# Design review: a nanobody against the C-terminal domain of glutathione S-transferase D1

The starting design was a 118-residue nanobody (VHH) that sat on a mostly helical surface of the C-terminal domain of Drosophila melanogaster glutathione S-transferase D1. All structures here were computed, and the effect of each edit was inferred from those predictions rather than measured.

Target sequence: CPKKRAVINQRLYFDMGTLYQSFANYYYPQVFAKAPADPEAFKKIEAAFEFLNTFLEGQDYAAGDSLTVADIALVATVSTFEVAKFEISKYANVNRWYENAKKVTPGWEENWAGCLEFKKYF

Starting design: EVQLVESGGRLVRTGGSLRLSCAASGSINDGYITGWFRQAPGKEREVVALIEYGGIWRWHADFVKGRFTISRDNAKNTVYLQMNSLKPEDTAVYYCAAKDPPNGRRYWGQGTQVTVSS

Predicted structure:
């Protein structure tokens, strides 16, 4: 369906261009370079989670009523925020979606094993 | 093992431009973060800019935003720092660095001196 494909593509763009970028812009300078935390970069994380929370309003998955590649990509990105101890539970729709997605996403255990290696930096 | 060699540092006038190069050799992969640091006399080393080896992410410290641009030439395995609108306070030894996030090991180049005259 062209409309569903367009939503899937929009969610993938959001993941790469907004959600992942917000993570890297805030955390990577601190972790890799001992730079001080940037409050403006943190506000961008909060804005990205507000968008994701809105996307998930009234639906089970990122692009609608079924699991797609958009969910797989977003779950991997959200898992990095969990590792960094960002308060995901502040966003009710994201939290509901994420807890379910961990149970149903193919390859979750491998993703989480990689995240645990990264966790030692937080 | 990664080896990093900087080049391009020299004396330039205030307002001038300069491009630094960092040639990398050895085992580098998509997970590496590379970048530029600087150290002025009597000051601690500070991060200037970072770039992801295998991705699209790049980042610049606030004190250089709009003036410096980090970039990468994958074919040459080289990271660049384009420095425009140089100020005397940019005078420092500039170091290239690379870090493999999974093991935390960081590699440094020898440094290249940039001096900006009044």
């Amino acid at each position: 369906c062209p409309k569903k494909r367009a939503v899937i593509n929009q969610r993938l763009y959001f993941d790469m261009g907004t959600l992942y970028q917000s993570f890297a812009n805030y955390y990577y300078p601190q972790v890799f370079a001992k730079a001080p935390a940037d409050p403006e970069a943190f506000k961008k994380i909060e804005a990205a989670f507000e968008f994701l929370n809105t996307f998930l309003e009234g639906q089970d998955y990122a692009a609608g009523d079924s699991l797609t590649v958009a969910d797989i990509a977003l779950v991997a990105t959200v898992s990095t925020f969990e590792v960094a101890k960002f308060e995901i539970s502040k966003y009710a729709n994201v939290n509901r979606w994420y807890e379910n997605a961990k149970k149903v996403t193919p390859g979750w255990e491998e993703n989480w094993a990689g995240c645990l290696e990264f966790k030692k930096y937080f | 093992e990664v080896q990093l060699v900087e080049s391009g540092g020299r004396l330039v006038r205030t307002g001038g431009s300069l491009r630094l190069s960092c040639a990398a050799s050895g085992s580098i992969n998509d997970g590496y973060i590379t970048g530029w640091f600087r150290q002025a006399p009597g000051k601690e080393r500070e991060v200037v800019a970072l770039i992801e080896y295998g991705g699209i992410w790049r980042w610049h410290a606030d004190f250089v935003k709009g003036r410096f641009t980090i970039s990468r030439d994958n074919a040459k395995n080289t990271v660049y720092l384009q420095m425009n609108s140089l100020k005397p306070e940019d005078t420092a030894v500039y170091y290239c660095a690379a870090k493999d996030p999974p093991n935390g090991r960081r590699y440094w180049g020898q440094g290249t001196q940039v001096t900006v005259s009044s």

Numbering runs sequentially along each chain, with no antibody scheme. Residues belong to the binder unless marked as the target's.

CDR2 lay along a target helix. Glu52 hydrogen-bonded to target Tyr20, Trp57 covered target Ala24, Tyr28 and Pro29 while bonding to target Asn25, and Trp59 rested on target Pro29. Ile33 of CDR1 met target Tyr28 and Phe32, and the framework residues Phe37 and Val47 met target Ala33. CDR3 gathered around target Phe32 and reached target Lys120 and Tyr121 through backbone hydrogen bonds. Framework Asp62 sat near another negative charge, target Asp38.

## CDR2 along the target helix

The first mutant carried Ile56Leu, at a CDR2 position that only grazed target Met16 and Gln21. Predicted affinity was maintained, and the starting design remained the working design. Leu56 made a backbone hydrogen bond to target Gln21, but exchanging similar hydrophobic side chains at the rim apparently mattered little.

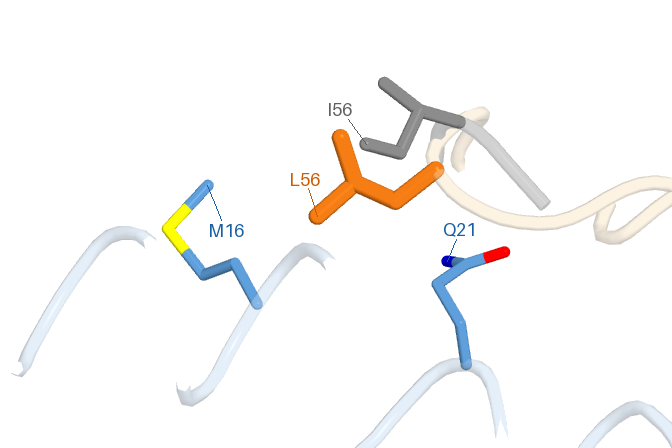
Ile56Leu beside target Met16 and Gln21, with the old side chain gray, the new one orange and target residues blue. Each close-up shows one of several predicted models, with close polar atoms joined by dashes; the text counts only contacts that most of the models share.

Trp59Lys replaced the CDR2 ring that rested on target Pro29. The edit was predicted to be highly unfavorable for binding and was dropped. The mutant could not be placed reliably on the target. An indole offers proline a broad, flat surface, which a flexible, charged lysine probably could not supply.

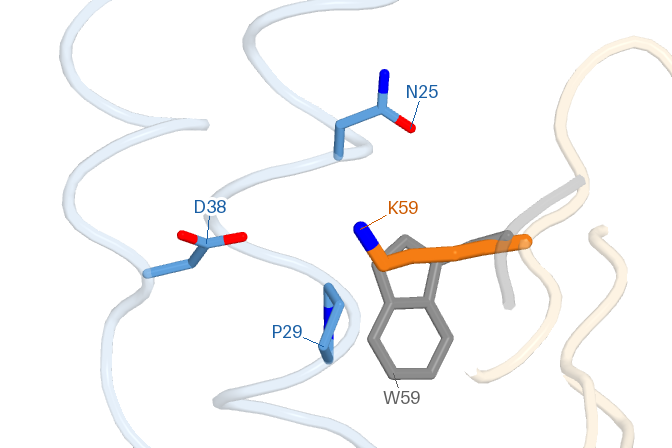
Trp59Lys with target Asn25, Pro29 and Asp38.

## The CDR3 prolines

Pro101Leu changed a residue that lay against target Phe32 and bonded through its backbone to target Tyr121. The prediction flagged an affinity gain, and this mutant became the working design. Leu101 kept the bond and nestled against target Tyr28, Phe118 and Tyr121. Elsewhere, Leu50 gained packing with target Phe32, Trp57 with target Asn25, and Lys99 with target Tyr121. Leucine's longer reach likely filled an aromatic hollow between two stretches of the target chain.

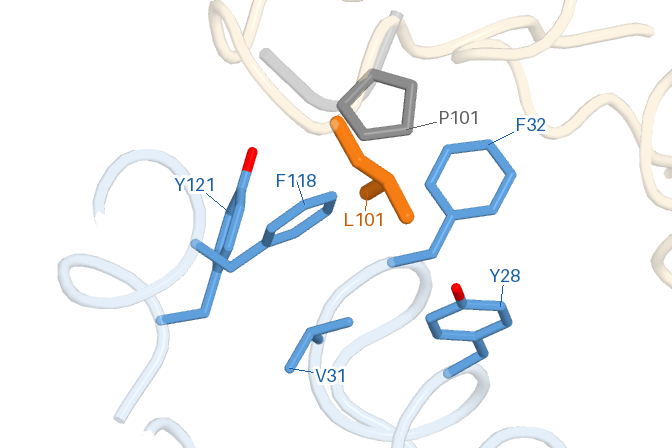
Pro101Leu among target Tyr28, Phe32, Phe118 and Tyr121.

Pro102Val altered the neighboring proline, which touched target Glu117 and Phe118 and made a backbone hydrogen bond to target Lys120. The mutant's modelled grip was looser than before, so proline stayed. Val102 held the bond but lost the packing. The proline ring may have supplied both a contact surface and a useful restraint on the loop.

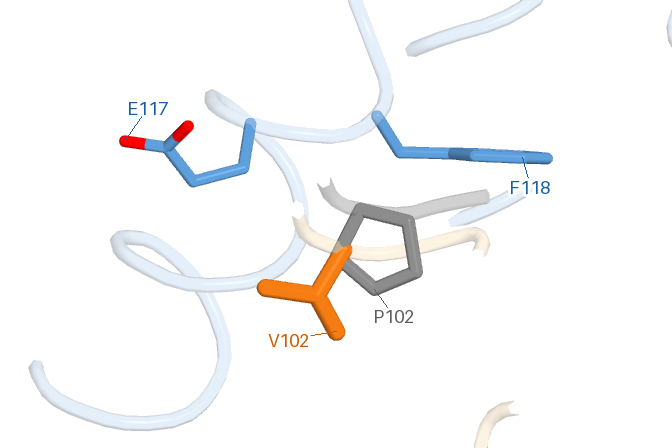
Pro102Val beside target Glu117 and Phe118.

## The rim and the surroundings of target Phe32

Glu52Asp + Ile56Leu + Arg106Trp spanned CDR2 and CDR3. Glu52 had bonded to and leaned on target Tyr20, Ile56 had brushed target Gln21, and Arg106 had lain against target Phe32 while bonding to its backbone. The computed change in binding was a large decrease, and the edits were discarded. No dependable arrangement of the complex emerged. Aspartate may have been too short or tryptophan too bulky; Ile56Leu, earlier neutral, was the least likely cause.

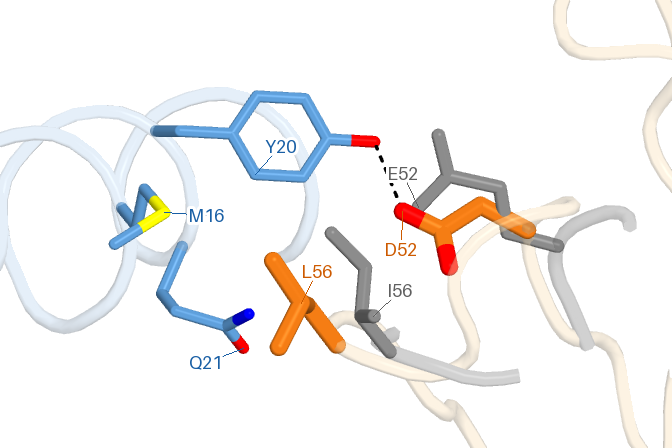
Glu52Asp and Ile56Leu with target Met16, Tyr20 and Gln21.

Ile56Leu + Arg106Asp again changed the light contact with target Gln21 and the arginine that held target Phe32. Predicted affinity improved, and both edits entered the working design. Leu56 only skimmed target Gln21, and Asp106 hardly reached target Phe32, so the contacts did not explain the gain. The earlier neutrality of Ile56Leu pointed toward Arg106Asp, though that edit was never tried alone.

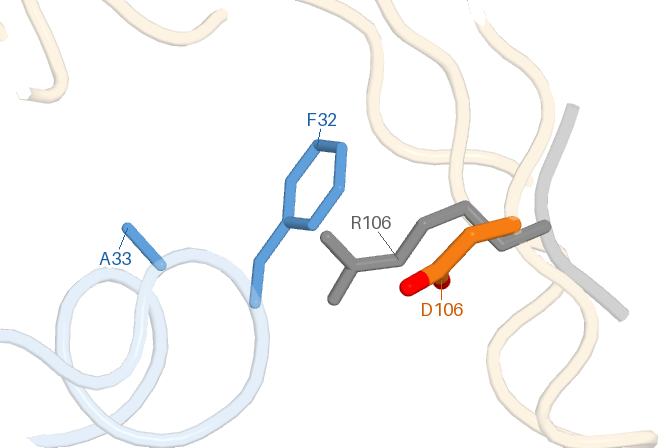
Arg106Asp beside target Phe32 and Ala33.

Thr34Asn + Leu50Glu + Asp106Pro placed an edit in each CDR. Thr34 and Asp106 had been at the fringe of target Phe32, while Leu50 had pressed against target Pro29 and Phe32. The combination was predicted to be strongly unfavorable and was not kept. Its position on the target was uncertain. Burying a charge at position 50 against nonpolar rings was a plausible cause, although either other edit could have distorted the backbone.

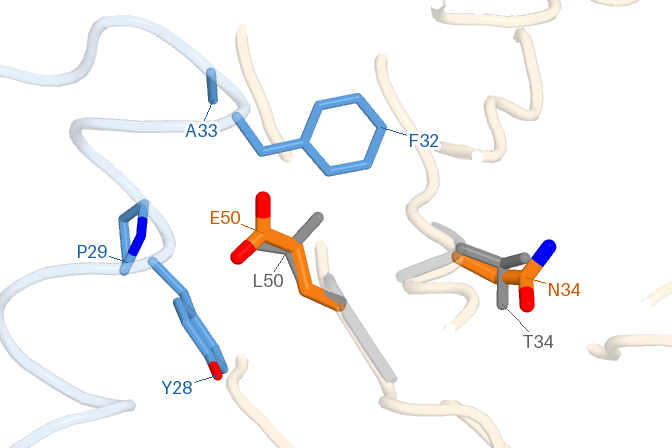
Leu50Glu and Thr34Asn, overlaid on the earlier design's pose, with target Tyr28, Pro29, Phe32 and Ala33.

Gly54Ser + Ala97Arg + Asp100Asn came next. Gly54 in CDR2 had no lasting target contact; in CDR3, Ala97 had touched target Phe32 and Asp100 had grazed target Tyr121. The prediction flagged a gain in affinity, and all three edits joined the working design.

Arg97 hydrogen-bonded to the backbone of target Phe32, while Ser54 and Asn100 stayed as peripheral as their predecessors. Leu56 gained a backbone bond to target Gln21, whereas Trp57 lost packing with that residue and Lys99 with target Tyr121. Arginine's long, hydrogen-donating side chain suits an exposed backbone carbonyl, but the gain could be assigned only to the set.

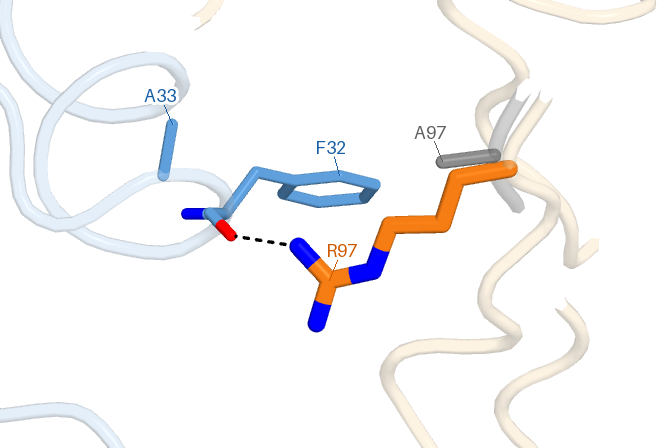
Ala97Arg beside target Phe32 and Ala33.

## CDR3 and the target's aromatic rings

In Leu56Trp + Leu101Ile + Gly104Leu, the old Leu56 had bonded through its backbone to target Gln21, Leu101 had sat among target Tyr28, Phe118 and Tyr121, and Gly104 had skirted target Lys120 and Tyr121. The modelled grip was looser than before, and the working design stood.

Trp56 added packing with target Met16, Tyr20 and Gln21, and Leu104 with target Tyr121. However, Ile101 traded target Tyr28 and Phe118 for target Phe32. The bonds from Glu52 to target Tyr20 and from Pro102 to target Lys120 disappeared, as did Trp57's packing with target Asn25. Extra contact at the rim apparently did not repay a disturbed center.

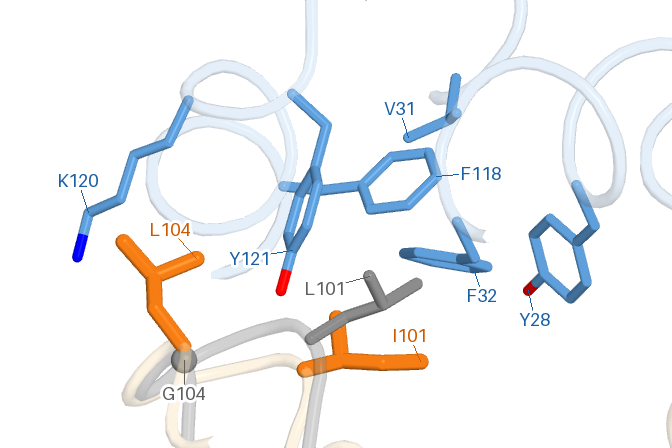
Leu101Ile and Gly104Leu with target Tyr28, Phe32, Phe118, Lys120 and Tyr121.

Arg97Tyr replaced the arginine bonded to the backbone of target Phe32. Computed binding showed a large decrease, so arginine was retained. Tyr97 still bonded to that backbone, but Leu101 lost its packing with target Tyr28 and Tyr121, and Trp57 with target Asn25. The rigid ring may have kept its own bond at the price of shifting the binder.

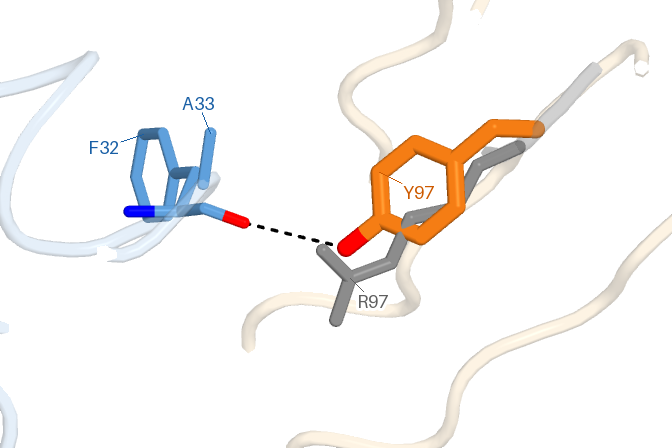
Arg97Tyr beside target Phe32 and Ala33.

Glu52Met + Arg97Tyr + Lys99Ile changed the hydrogen-bond partners of target Tyr20 and Phe32, along with the lysine lying against the latter. Predicted affinity worsened sharply, and nothing was carried forward. The complex was too uncertain for contacts to be read. Arg97Tyr had caused a large loss alone, so this mutant said little about the other edits.

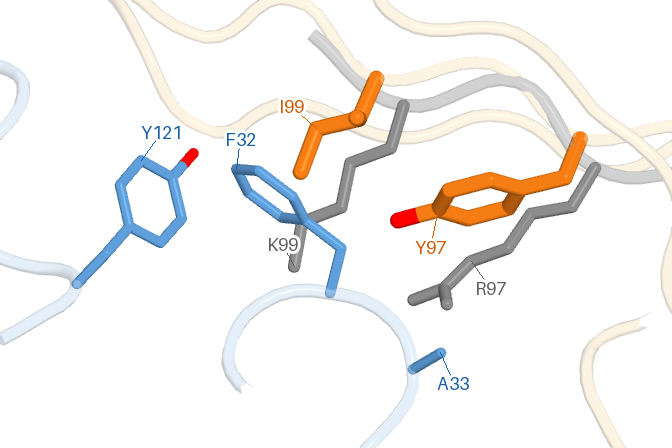
Lys99Ile and Arg97Tyr with target Phe32, Ala33 and Tyr121.

Glu52Ile + Lys99Tyr replaced the same glutamate at target Tyr20 and lysine at target Phe32, with Arg97 in place. The pair was predicted to be unfavorable for binding and was set aside. Ile52 touched target Tyr20 without a hydrogen bond. Tyr99 kept target Phe32 and added packing and a bond with target Tyr121, while Leu101 lost target Tyr28. Those losses may have outweighed the new contacts.

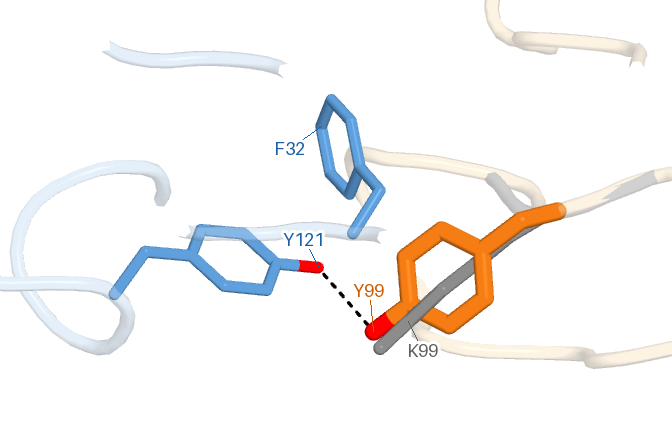
Lys99Tyr with target Phe32 and Tyr121.

Lys99Leu changed only the lysine against target Phe32. The prediction flagged an affinity loss, and lysine stayed. Leu99 met the same ring, so the contacts offered no explanation. Lysine's unbranched chain or charged tip may have suited the site better.

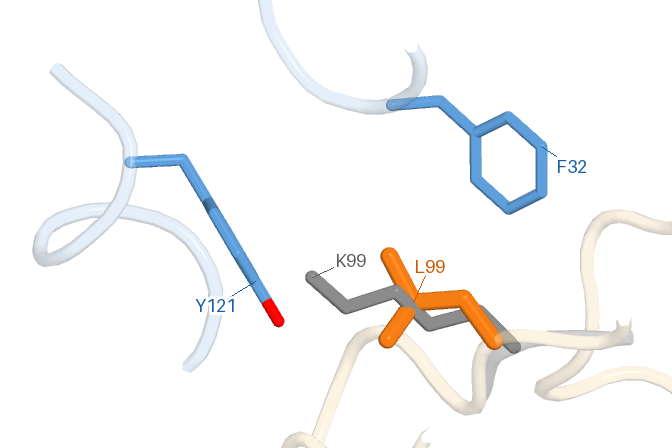
Lys99Leu with target Phe32 and Tyr121.

## The face shared by CDR2 and CDR3

Leu50Val + Glu52Val + Leu101Ile put beta-branched residues where Leu50 had met target Phe32, Glu52 had bonded to target Tyr20, and Leu101 had filled the aromatic hollow. The modelled grip was far looser, and the mutant was dropped. Val50 kept target Phe32, but Val52 left target Tyr20 for target Tyr28, which Ile101 no longer reached. Trp57 picked up target Tyr20 and Pro102 target Glu117, while Phe37 lost target Ala33. The shorter reach of the new side chains may have reseated the binder.

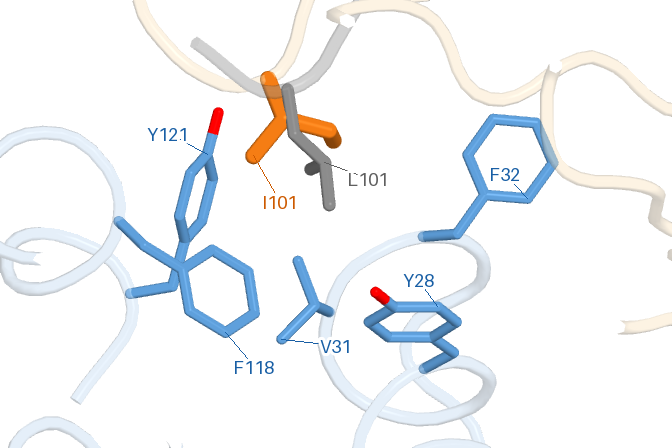
Leu101Ile among target Tyr28, Phe32, Phe118 and Tyr121.

Leu56Ile + Trp57Gln + Trp59Leu rewrote the CDR2 stretch along the helix. Leu56 had bonded to target Gln21, Trp57 had covered target Ala24, Asn25 and Tyr28, and Trp59 had rested on target Pro29. The computed change in binding was a steep decrease, leaving the working design unchanged. No trustworthy binding mode was found, probably because removing both indoles stripped away much of the packing surface.

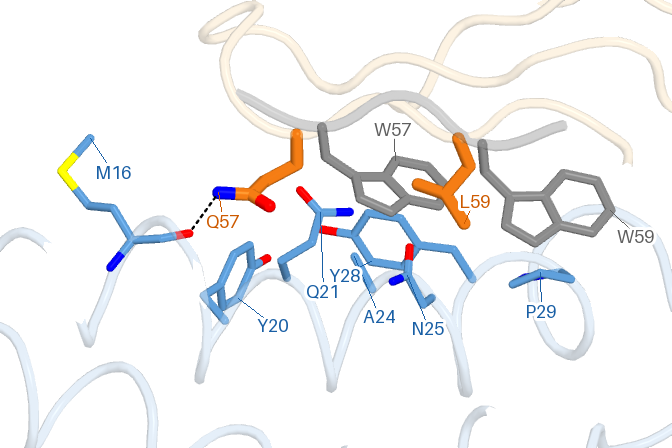
Trp57Gln and Trp59Leu with target Ala24, Asn25, Tyr28 and Pro29.

Leu101Ile then appeared alone, replacing the leucine among target Tyr28, Phe118 and Tyr121. Predicted affinity worsened, and leucine was kept. Ile101 retained target Phe118 and the backbone bond to target Tyr121, but exchanged packing with both tyrosines for target Phe32; Lys99 picked up target Tyr121. Because the two residues are isomers, shape was the likely cause, with branching next to the backbone fitting the hollow less well. This edit may also have contributed to both earlier losses that included it.

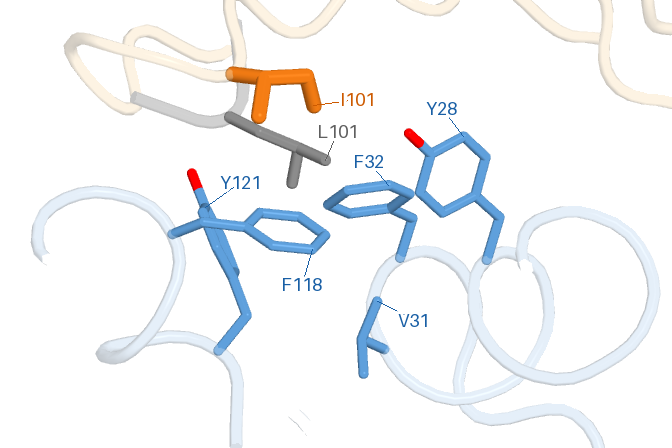
Leu101Ile with target Tyr28, Val31, Phe32, Phe118 and Tyr121.

Glu52Arg + Leu56Gly + Pro102Leu changed residues hydrogen-bonded to target Tyr20, Gln21 and Lys120, respectively. The set was predicted to be unfavorable and was not adopted. Arg52 bonded to target Tyr20 and Tyr28, and Leu102 kept the backbone bond to target Lys120, but Gly56 only brushed target Gln21. Adding a glycine and removing a proline may have loosened the loops, though the charge reversal could also have mattered.

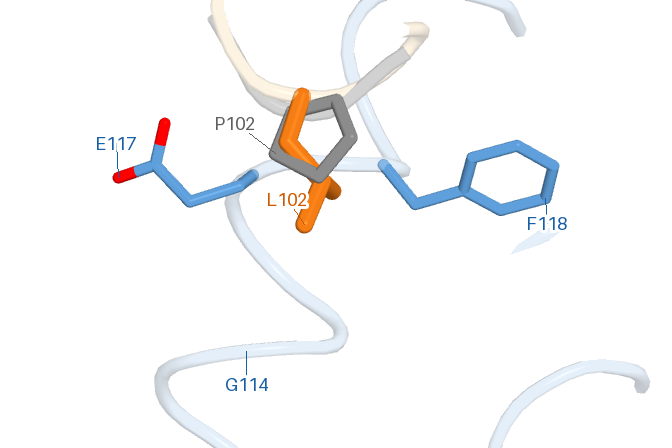
Pro102Leu beside target Gly114, Glu117 and Phe118.

Trp57Leu + Pro102Lys replaced the indole spanning target Ala24, Asn25 and Tyr28 and the proline bonded to target Lys120. The prediction flagged a large affinity loss, and neither edit was kept. The mutant's placement remained unresolved. Leucine lacks tryptophan's breadth and side-chain hydrogen-bond donor, which could explain the loss, but replacing Pro102 alone had also been costly.

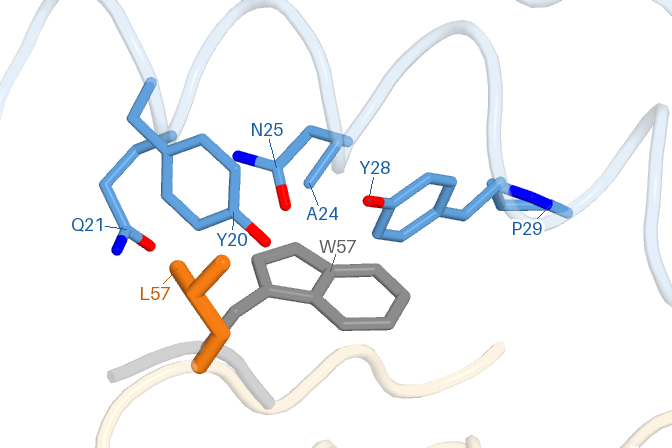
Trp57Leu, overlaid on the earlier design's pose, with target Ala24, Asn25, Tyr28 and Pro29.

## The whole interface

The best design carried Gly54Ser + Ile56Leu + Ala97Arg + Asp100Asn + Pro101Leu + Arg106Asp. It was predicted to bind far better than the starting design, and its interface was modelled with confidence.

Final design: EVQLVESGGRLVRTGGSLRLSCAASGSINDGYITGWFRQAPGKEREVVALIEYSGLWRWHADFVKGRFTISRDNAKNTVYLQMNSLKPEDTAVYYCRAKNLPNGRDYWGQGTQVTVSS

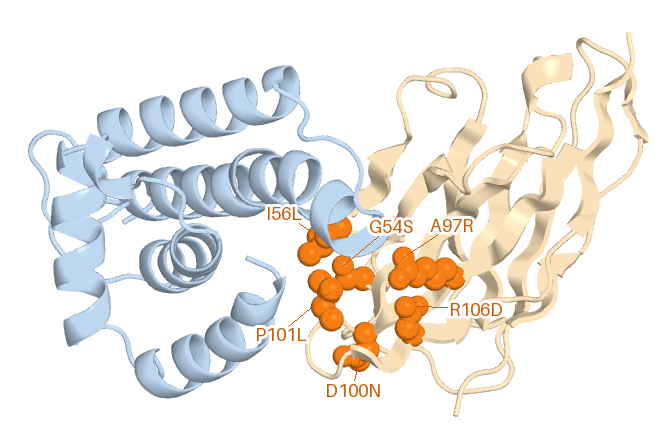
The final complex, with the target pale blue, the binder pale orange and side chains that differ from the start as orange spheres.

The predictions favored a binder fitted closely to the target's aromatic rings. Leucine at 101, the only edit to bring a gain alone, bridged target Tyr28, Phe118 and Tyr121. Broad aromatic side chains at 57 and 59 covered the helix from target Ala24 to Pro29, with the more direct evidence for Trp59. Ile33, Leu50 and Lys99 surrounded target Phe32, while Phe37 and Val47, never varied, covered target Ala33. The favored polar contacts came from a flexible arginine at 97 reaching the backbone of target Phe32, the backbone of a proline at 102 meeting target Lys120, and glutamate at 52 bonding to target Tyr20, although position 52 was changed only in combinations.

The predictions argued against lysine at 59, tyrosine at 97, leucine at 99, isoleucine at 101 and valine at 102. Less directly, they argued against a charge at 50 or a smaller residue at 57. Positions 54, 56, 100 and 106 accepted some change, but added contacts generally did not help predicted binding when the packing of Leu101 or the hydrogen bond of Glu52 was lost along the way.